The target was the transcriptional regulator AbiEi, an antitoxin of a type IV toxin-antitoxin system from Lachnospiraceae.

Target sequence: MHHLKKLADSGTICRFEPGVYYFPKTDIFGERMSLSPDTVAVHKYIMRRGKRVGYYSGYTLANRMGLSTQVPFTQEISSNFAPALVRKMTIKNRQYIIRRPVVEVTEENAPVLQFLDCLKDIEKCTELEPEKCGKILTEFARKNAITKKKIDMIIANYPIKVYKAIYETEVEYVSS

Starting minibinder sequence: MATISRFGDWLELTLTRPDGSIVAILFADPDNPAGKKVLKELKKMSDDELEEYFEDLEDRLPEQ

This is the structural model for those sequences.
């Protein structure tokens, strides 16, 4: 009886995709609202129960950092829960690329991974001059307390071109 | 294992396997008492009962 009653109530439950369900919300105009694909993607791949397990990467990160004005059609995420080294997928009507990170993502190291990912991808993702890229990345490093020590702990997992990008942009780190 | 947590503008109940893989997620409006009540009742179920519940939903619900 109780399970059947809950199943009868399921007339209000919608399926977003296999394994993902929701009760629609009502907006301030009285219209029913669905989940966004990004809500599902962030829950699966970026933040689980308040713990960081991933971050936006690639062209998505470059756009969010201000290194590119182009809004990418495909969202890129690096996640501890990536199902493969690289997986292209669709969540509802939005395209994603989910990649394994170079090291396990934590709240503490995520800004360093973002910083180094930007440098790794800089030639592909930006039309800005190296000096302007360096200013943007220096500001990011300052805001996130990114030190040379933190970078040195991780940079060996990145392609050697990152060192070239550091040299050319003259990006600065927080002392200590 | 099933947990309820706040996620952005949503409450969510997530059923995971011991290895951390997600079996199912149910999102609800934190401002809607009916949806919150359903999540709380589902949290009382065993993992096996929850899997059966979500399998039945999958068989019955169209995509929306």
């Amino acid at each position: 009886m109780h399970h059947l009653k809950k199943l009868a109530d399921s007339g209000t439950i919608c399926r977003f995709e296999p394994g993902v369900y929701y009760f629609p919300k009502t907006d301030i105009f009285g219209e029913r609202m669905s989940l966004s694909p990004d809500t599902v993607a962030v829950h699966k791949y970026i933040m689980r129960r308040g713990k960081r397990v991933g971050y936006y990467s690639g062209y998505t990160l470059a756009n969010r950092m201000g290194l590119s004005t182009q809004v990418p059609f495909t969202q890129e995420i690096s996640s501890n829960f990536a199902p493969a080294l690289v997986r292209k997928m669709t969540i509802k009507n939005r395209q994603y690329i989910i990649r394994r990170p170079v090291v396990e993502v934590t709240e503490e190291n995520a800004p360093v991974l973002q910083f180094l990912d930007c440098l790794k991808d800089i030639e592909k993702c930006t039309e800005l001059e190296p000096e302007k890229c360096g200013k943007i990345l220096t500001e990011f490093a300052r805001k996130n307390a990114i030190t040379k020590k933190k970078i040195d702990m991780i940079i060996a997992n990145y392609p050697i071109k990152v060192y070239k990008a550091i040299y050319e942009t003259e990006v600065e780190y927080v002392s200590s | 294992m099933a947990t309820i947590s706040r996620f952005g503008d949503w409450l969510e109940l997530t059923l995971t396997r011991p290895d951390g893989s997600i079996v199912a997620i149910l999102f609800a409006d934190p401002d809607n008492p009916a949806g919150k009540k359903v999540l709380k009742e589902l949290k009382k179920m065993s993992d096996d009962e929850l899997e059966e519940y979500f399998e039945d939903l999958e068989d019955r619900l169209p995509e929306q």

All structures and changes in binding described here came from computation, not from measurement.

The first design carried R60M, in the binder's second helix, and computed binding stayed about the same. Arg60 had made no lasting contact with the target, whereas methionine lay against the target's Leu4 and Lys5. A flexible nonpolar side chain suits leucine and the hydrocarbon stem of lysine, but the added contact brought no clear benefit, and the starting design remained the running best.

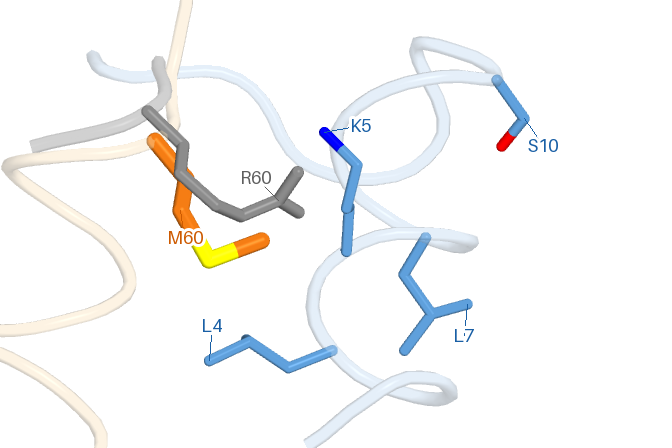
R60M near the target's Leu4 and Lys5, with the old side chain in gray, the new one in orange and target residues in blue. Throughout, dashed lines are the polar contacts of just the one model drawn; the text follows the consensus of the predictions, so the two can differ.

With E12A and Y53F together, predicted affinity increased. In the binder's second strand, Glu12 had rested against the target's His43, which alanine only grazed. In the second helix, Tyr53 had brushed the target's Ile13, whereas phenylalanine settled against the target's Leu4, as did the binder's Val38 and Leu42. Removing the hydroxyl may have helped a nonpolar cluster form, though neither substitution was tested alone. Both were carried forward in the new running best.

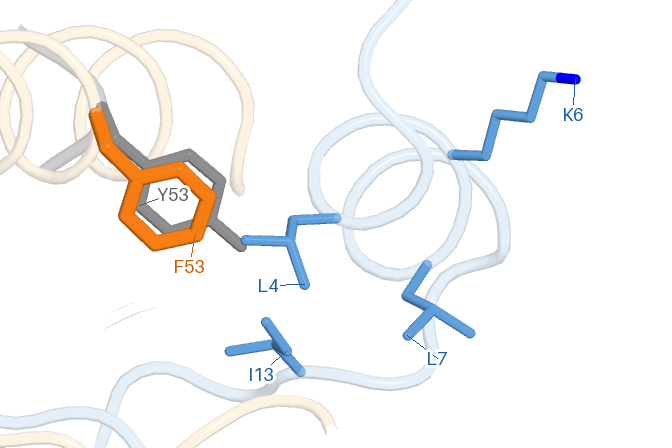
Y53F with the target's Leu4, Leu7 and Ile13.

The pair W10L and T16L, both in the second strand, was disfavored by the calculation and was dropped. The binder's Trp10 had spread its rings across the target's Tyr22, Lys25 and Leu35, while the smaller leucine made only glancing contacts. At position 16, where threonine had no steady partner, leucine just reached the target's Arg48. Losing the broad aromatic surface was the likelier cause, although the two effects could not be separated.

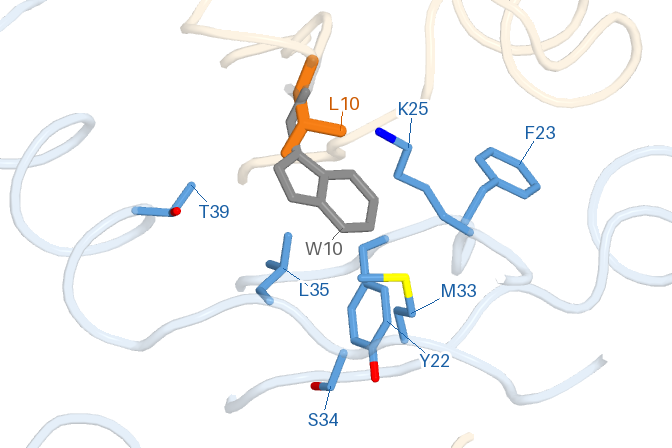
W10L among the target's Tyr22, Lys25 and Leu35.

G35L, in the first helix, was predicted to be tolerated, without displacing the running best. Leucine leaned on the target's Phe23, which glycine had scarcely reached, but the binder's Val38 lost its own contact with that ring. One nonpolar contact seemed simply to replace another.

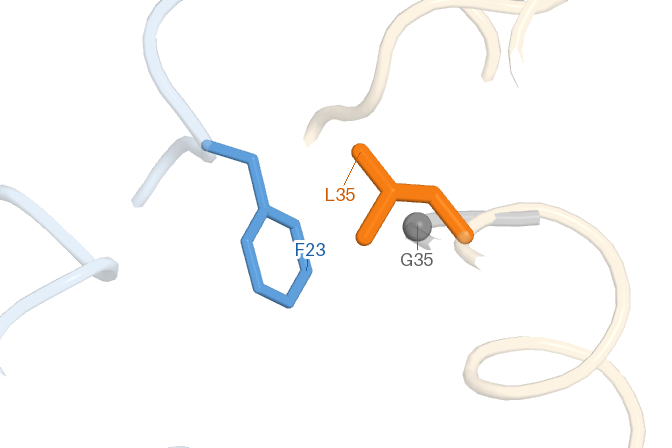
G35L beside the target's Phe23.

Computed binding went down sharply with F27P, in the third strand. The binder's Phe27 had nestled among the target's Val20, Tyr22, Leu35, Val40 and His43, while its backbone hydrogen-bonded to that of the target's Tyr21 and Phe23. The proline design could not be placed reliably on the target and was discarded. Proline lacks both an aromatic ring and a backbone NH, so it probably undermined the packing and the strand pairing at once.

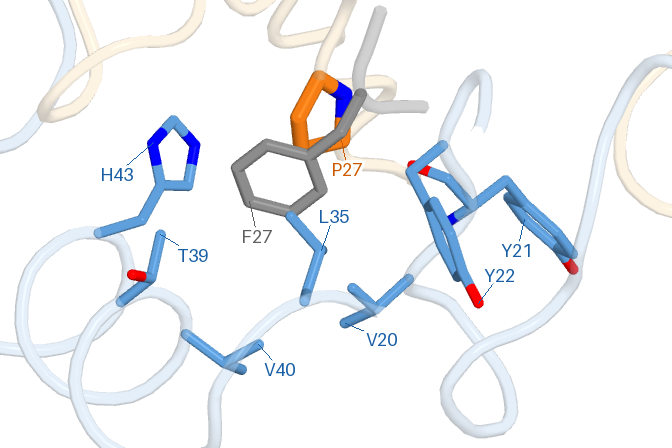
F27P with the target's Val20, Tyr21, Tyr22, Leu35 and His43.

Combining F27Y with F53T left predicted affinity essentially unchanged, and neither was kept. Tyrosine preserved the packing and backbone bonds of the binder's Phe27 and added a hydrogen bond to the target's His43, so the site appeared to have room for a hydroxyl. Threonine at 53 still touched the target's Leu4, although the binder's Val38 no longer did. A small gain and a small loss may have cancelled.

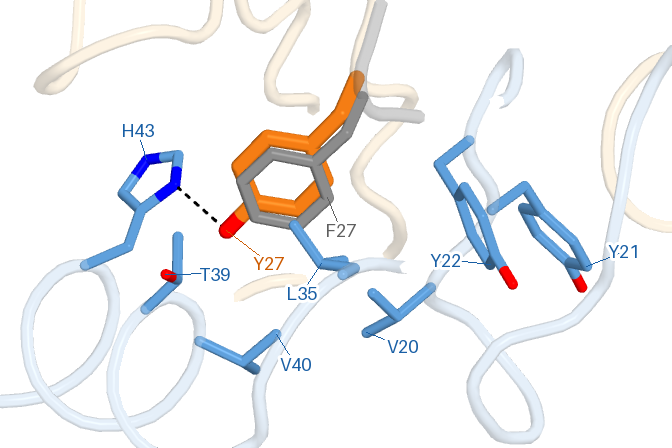
F27Y with the target's Val20, Tyr22, Leu35 and His43.

G35F and R60E were together computed to be neutral and were not retained. Phenylalanine at 35 met the target's Phe23 far more fully than glycine had, but the binder's Val38 and Leu42 lost touch with the target's Leu4. In the running best, Arg60 lay along the target's Lys5 and formed a salt bridge with the target's Asp9. Glutamate kept the former contact and, being negative, lost the latter, which suggested that the bridge was not essential.

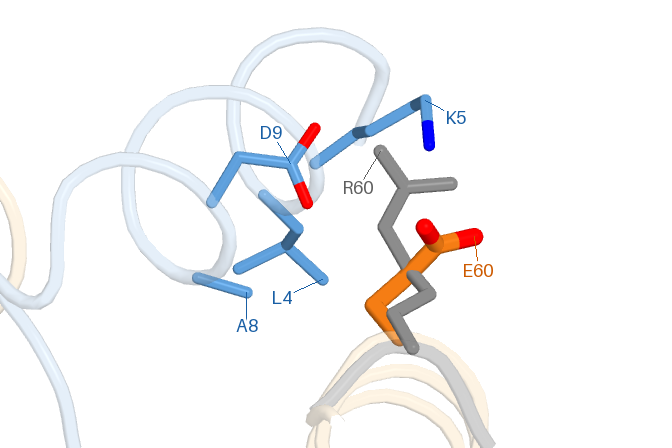
R60E near the target's Lys5 and Asp9.

A24G, in the third strand, made little difference to computed binding, so alanine stayed. Ala24 had only skimmed the target's Gly19 and Tyr21, and glycine kept a faint contact with Gly19. Hydrogen bonds from the binder's Glu58, Leu61 and Pro62 to the target's Arg15, all involving backbone atoms, also disappeared without evident cost. The methyl group seemed to contribute little.

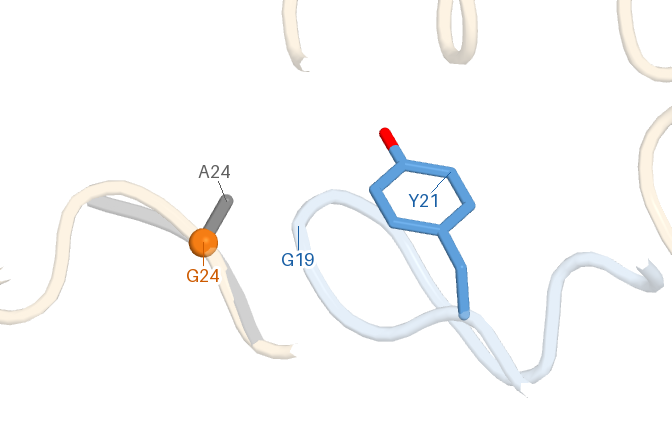
A24G beside the target's Gly19 and Tyr21.

The calculation neither favored nor disfavored V38I, in the first helix. Valine already sat between the target's Leu4 and Phe23, and the extra carbon of isoleucine extended its reach to the target's Leu7. This nonpolar patch accommodated either branched side chain, and the running best kept valine.

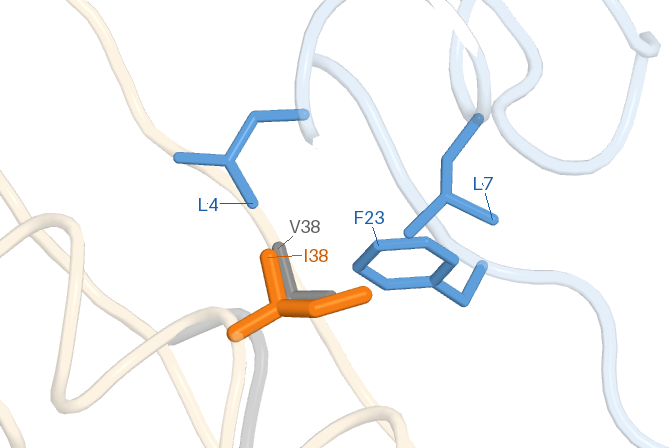
V38I among the target's Leu4, Leu7 and Phe23.

Predicted affinity also held level with E41Y, further along the same helix. Glutamate had been at the fringe of the target's His3 and Leu4, whereas tyrosine laid its ring against Leu4. A ring is a more natural neighbor for leucine than a carboxylate, but the contacts did not explain why nothing was gained. The substitution was set aside.

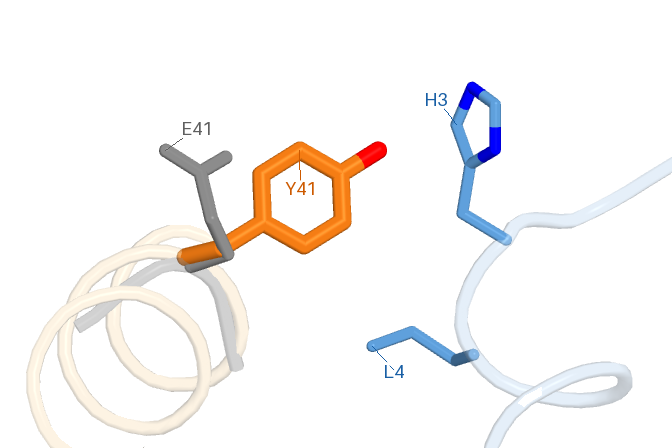
E41Y near the target's His3 and Leu4.

T16Q with F53Y was predicted to be tolerated, and the running best stood. Glutamine, longer than the threonine it replaced, reached the target's Arg48 and formed a hydrogen bond. Restoring tyrosine at 53 shifted that ring from the target's Leu4 to Lys5. Either the new bond offset the shift, or Phe53 had mattered less to the earlier improvement than Ala12.

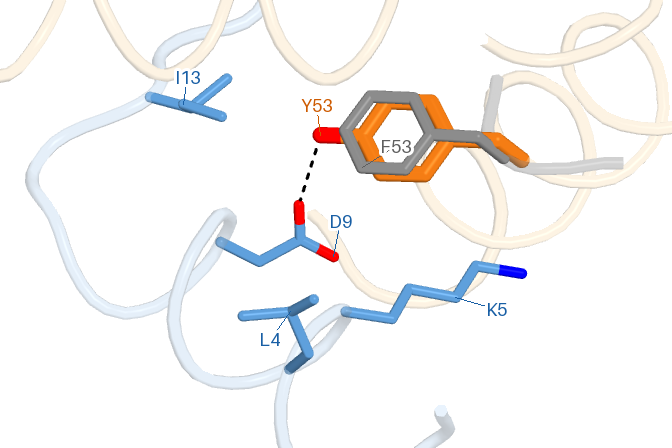
F53Y near the target's Leu4 and Lys5.

For P30A, in the loop after the third strand, computed binding barely moved. Proline had made only passing contact with the target's Lys25, and alanine made no steady contact at all. The binder's Asp9 gained a salt bridge to that lysine, but this apparently added little, and proline was retained.

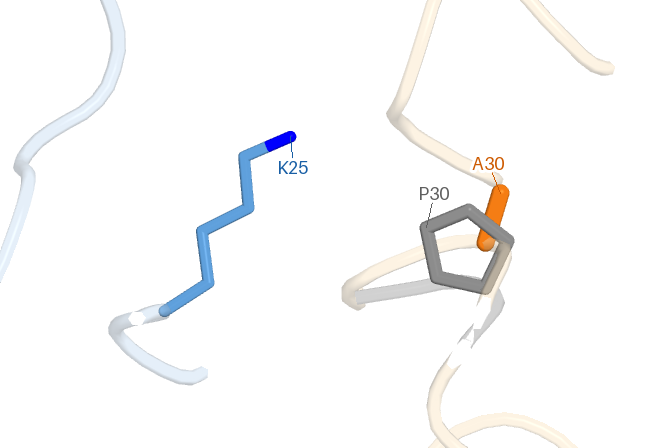
P30A near the target's Lys25.

W10F together with A24Q was predicted to be severely damaging and was rejected. No trustworthy arrangement of the complex emerged, so there were no new contacts to inspect. Phenylalanine offered less surface than tryptophan for the target's Tyr22, Lys25 and Leu35, while glutamine may have crowded the place beside the target's Gly19 and Tyr21 where the strands paired. Either or both could have been responsible.

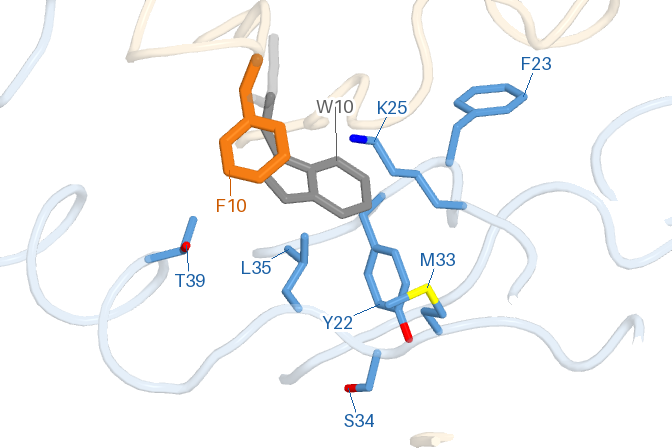
W10F among the target's Tyr22, Lys25 and Leu35.

Predicted affinity decreased with A24S and E58D, and neither was carried forward. Unlike alanine, Ser24 made backbone bonds to the target's Gly19 and Tyr21 and also hydrogen-bonded to the target's His43, while the binder's Thr14 lost its bond to that histidine. In the second helix, aspartate kept Glu58's salt bridge to the target's Arg15 and hydrogen bond to Tyr21, but lost its backbone bond to Arg15 and its packing against Arg15 and Pro18. The shorter side chain, a shifted strand pairing, or both may have been at fault.

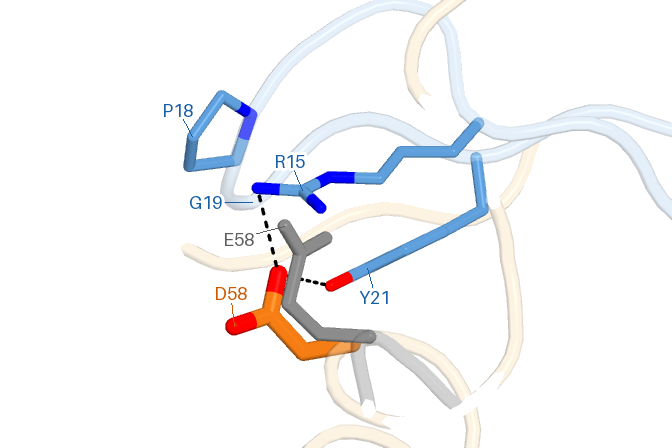
E58D with the target's Arg15, Pro18 and Tyr21.

M1Y and L26W were computed to be strongly unfavorable as a pair and were discarded. At the binder's N-terminus, tyrosine only grazed the target's Arg49, as methionine had. In the third strand, Leu26 had fitted against the target's Tyr21, Tyr22 and Phe23. Tryptophan gave up Tyr22 and reached the target's Ile13, which the binder's Leu57 ceased to touch. Excess bulk beside the paired strands was the more plausible cause, though it was not isolated.

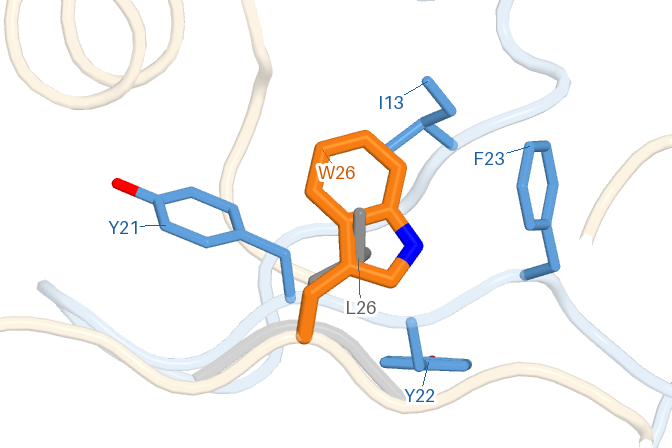
L26W among the target's Ile13, Tyr21, Tyr22 and Phe23.

With F7A, in the first strand, computed binding went up, and this design became the running best. Phe7 had lain against the target's Val42, His43 and Met47, while alanine kept only His43. Elsewhere, the binder's Trp10 gained contact with the target's Ser34, and the binder's Ala24 closed in on the target's Gly19. Lost packing could not itself explain a gain, but removing the ring may have let the binder's sheet seat more comfortably.

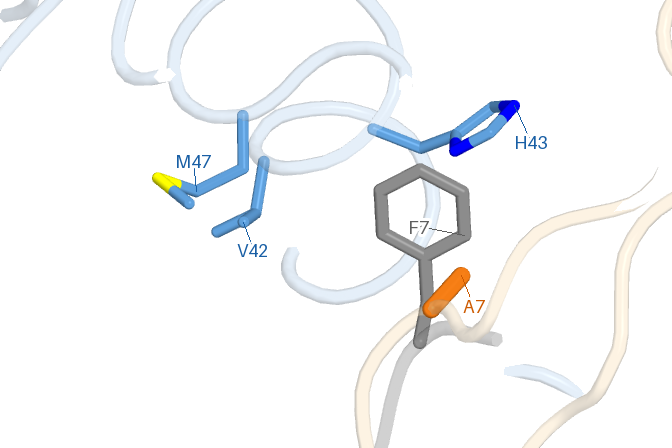
F7A near the target's Val42, His43 and Met47.

The loop substitutions D29P and P62A produced no appreciable change in predicted affinity and were not adopted. Proline at 29 kept aspartate's contact with the target's Lys25 and added one with the target's Phe23, a reasonable partner for its nonpolar ring. Near the binder's C-terminus, alanine lost the backbone hydrogen bond that Pro62 had made to the target's Arg15. These modest changes may have balanced out.

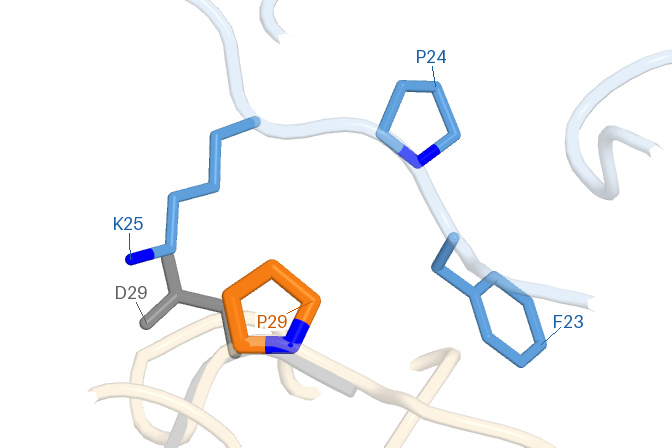
D29P beside the target's Phe23 and Lys25.

The best design overall carried F7A, E12A and Y53F. It was predicted to bind better than the starting design, and its interface was modelled with confidence.

Final sequence: MATISRAGDWLALTLTRPDGSIVAILFADPDNPAGKKVLKELKKMSDDELEEFFEDLEDRLPEQ

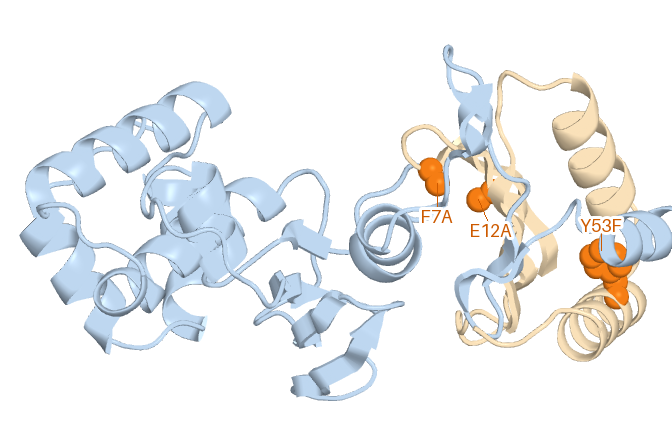
The final complex, with the target in pale blue, the binder in pale orange and side chains that differ from the start as orange spheres.

Taken together, the predictions favored a binder whose third strand paired, through the backbone of Ile25 and Phe27, with the target's Gly19, Tyr21 and Phe23. Binder position 27 suited an aromatic ring, phenylalanine or tyrosine, against the target's Val20, Tyr22, Leu35, Val40 and His43. The better designs also kept a broad tryptophan at 10, a medium-sized leucine at 26, a small residue at 24 and a glutamate at 58 reaching the target's Arg15, Pro18 and Tyr21, although the evidence against alternatives came from paired substitutions. Near the target's His43, smaller side chains were favored: alanine at binder position 7 on its own, and alanine at 12 alongside Phe53.

The binder's helices covered the target's Leu4, Leu7 and Phe23 with nonpolar side chains, notably at 38, 42 and 53, but extra contact from positions 35, 38, 41 or 60 brought no predicted gain. The calculations argued most directly against proline at 27, and more tentatively against shrinking Trp10, shortening Glu58 or adding bulk at 24 or 26.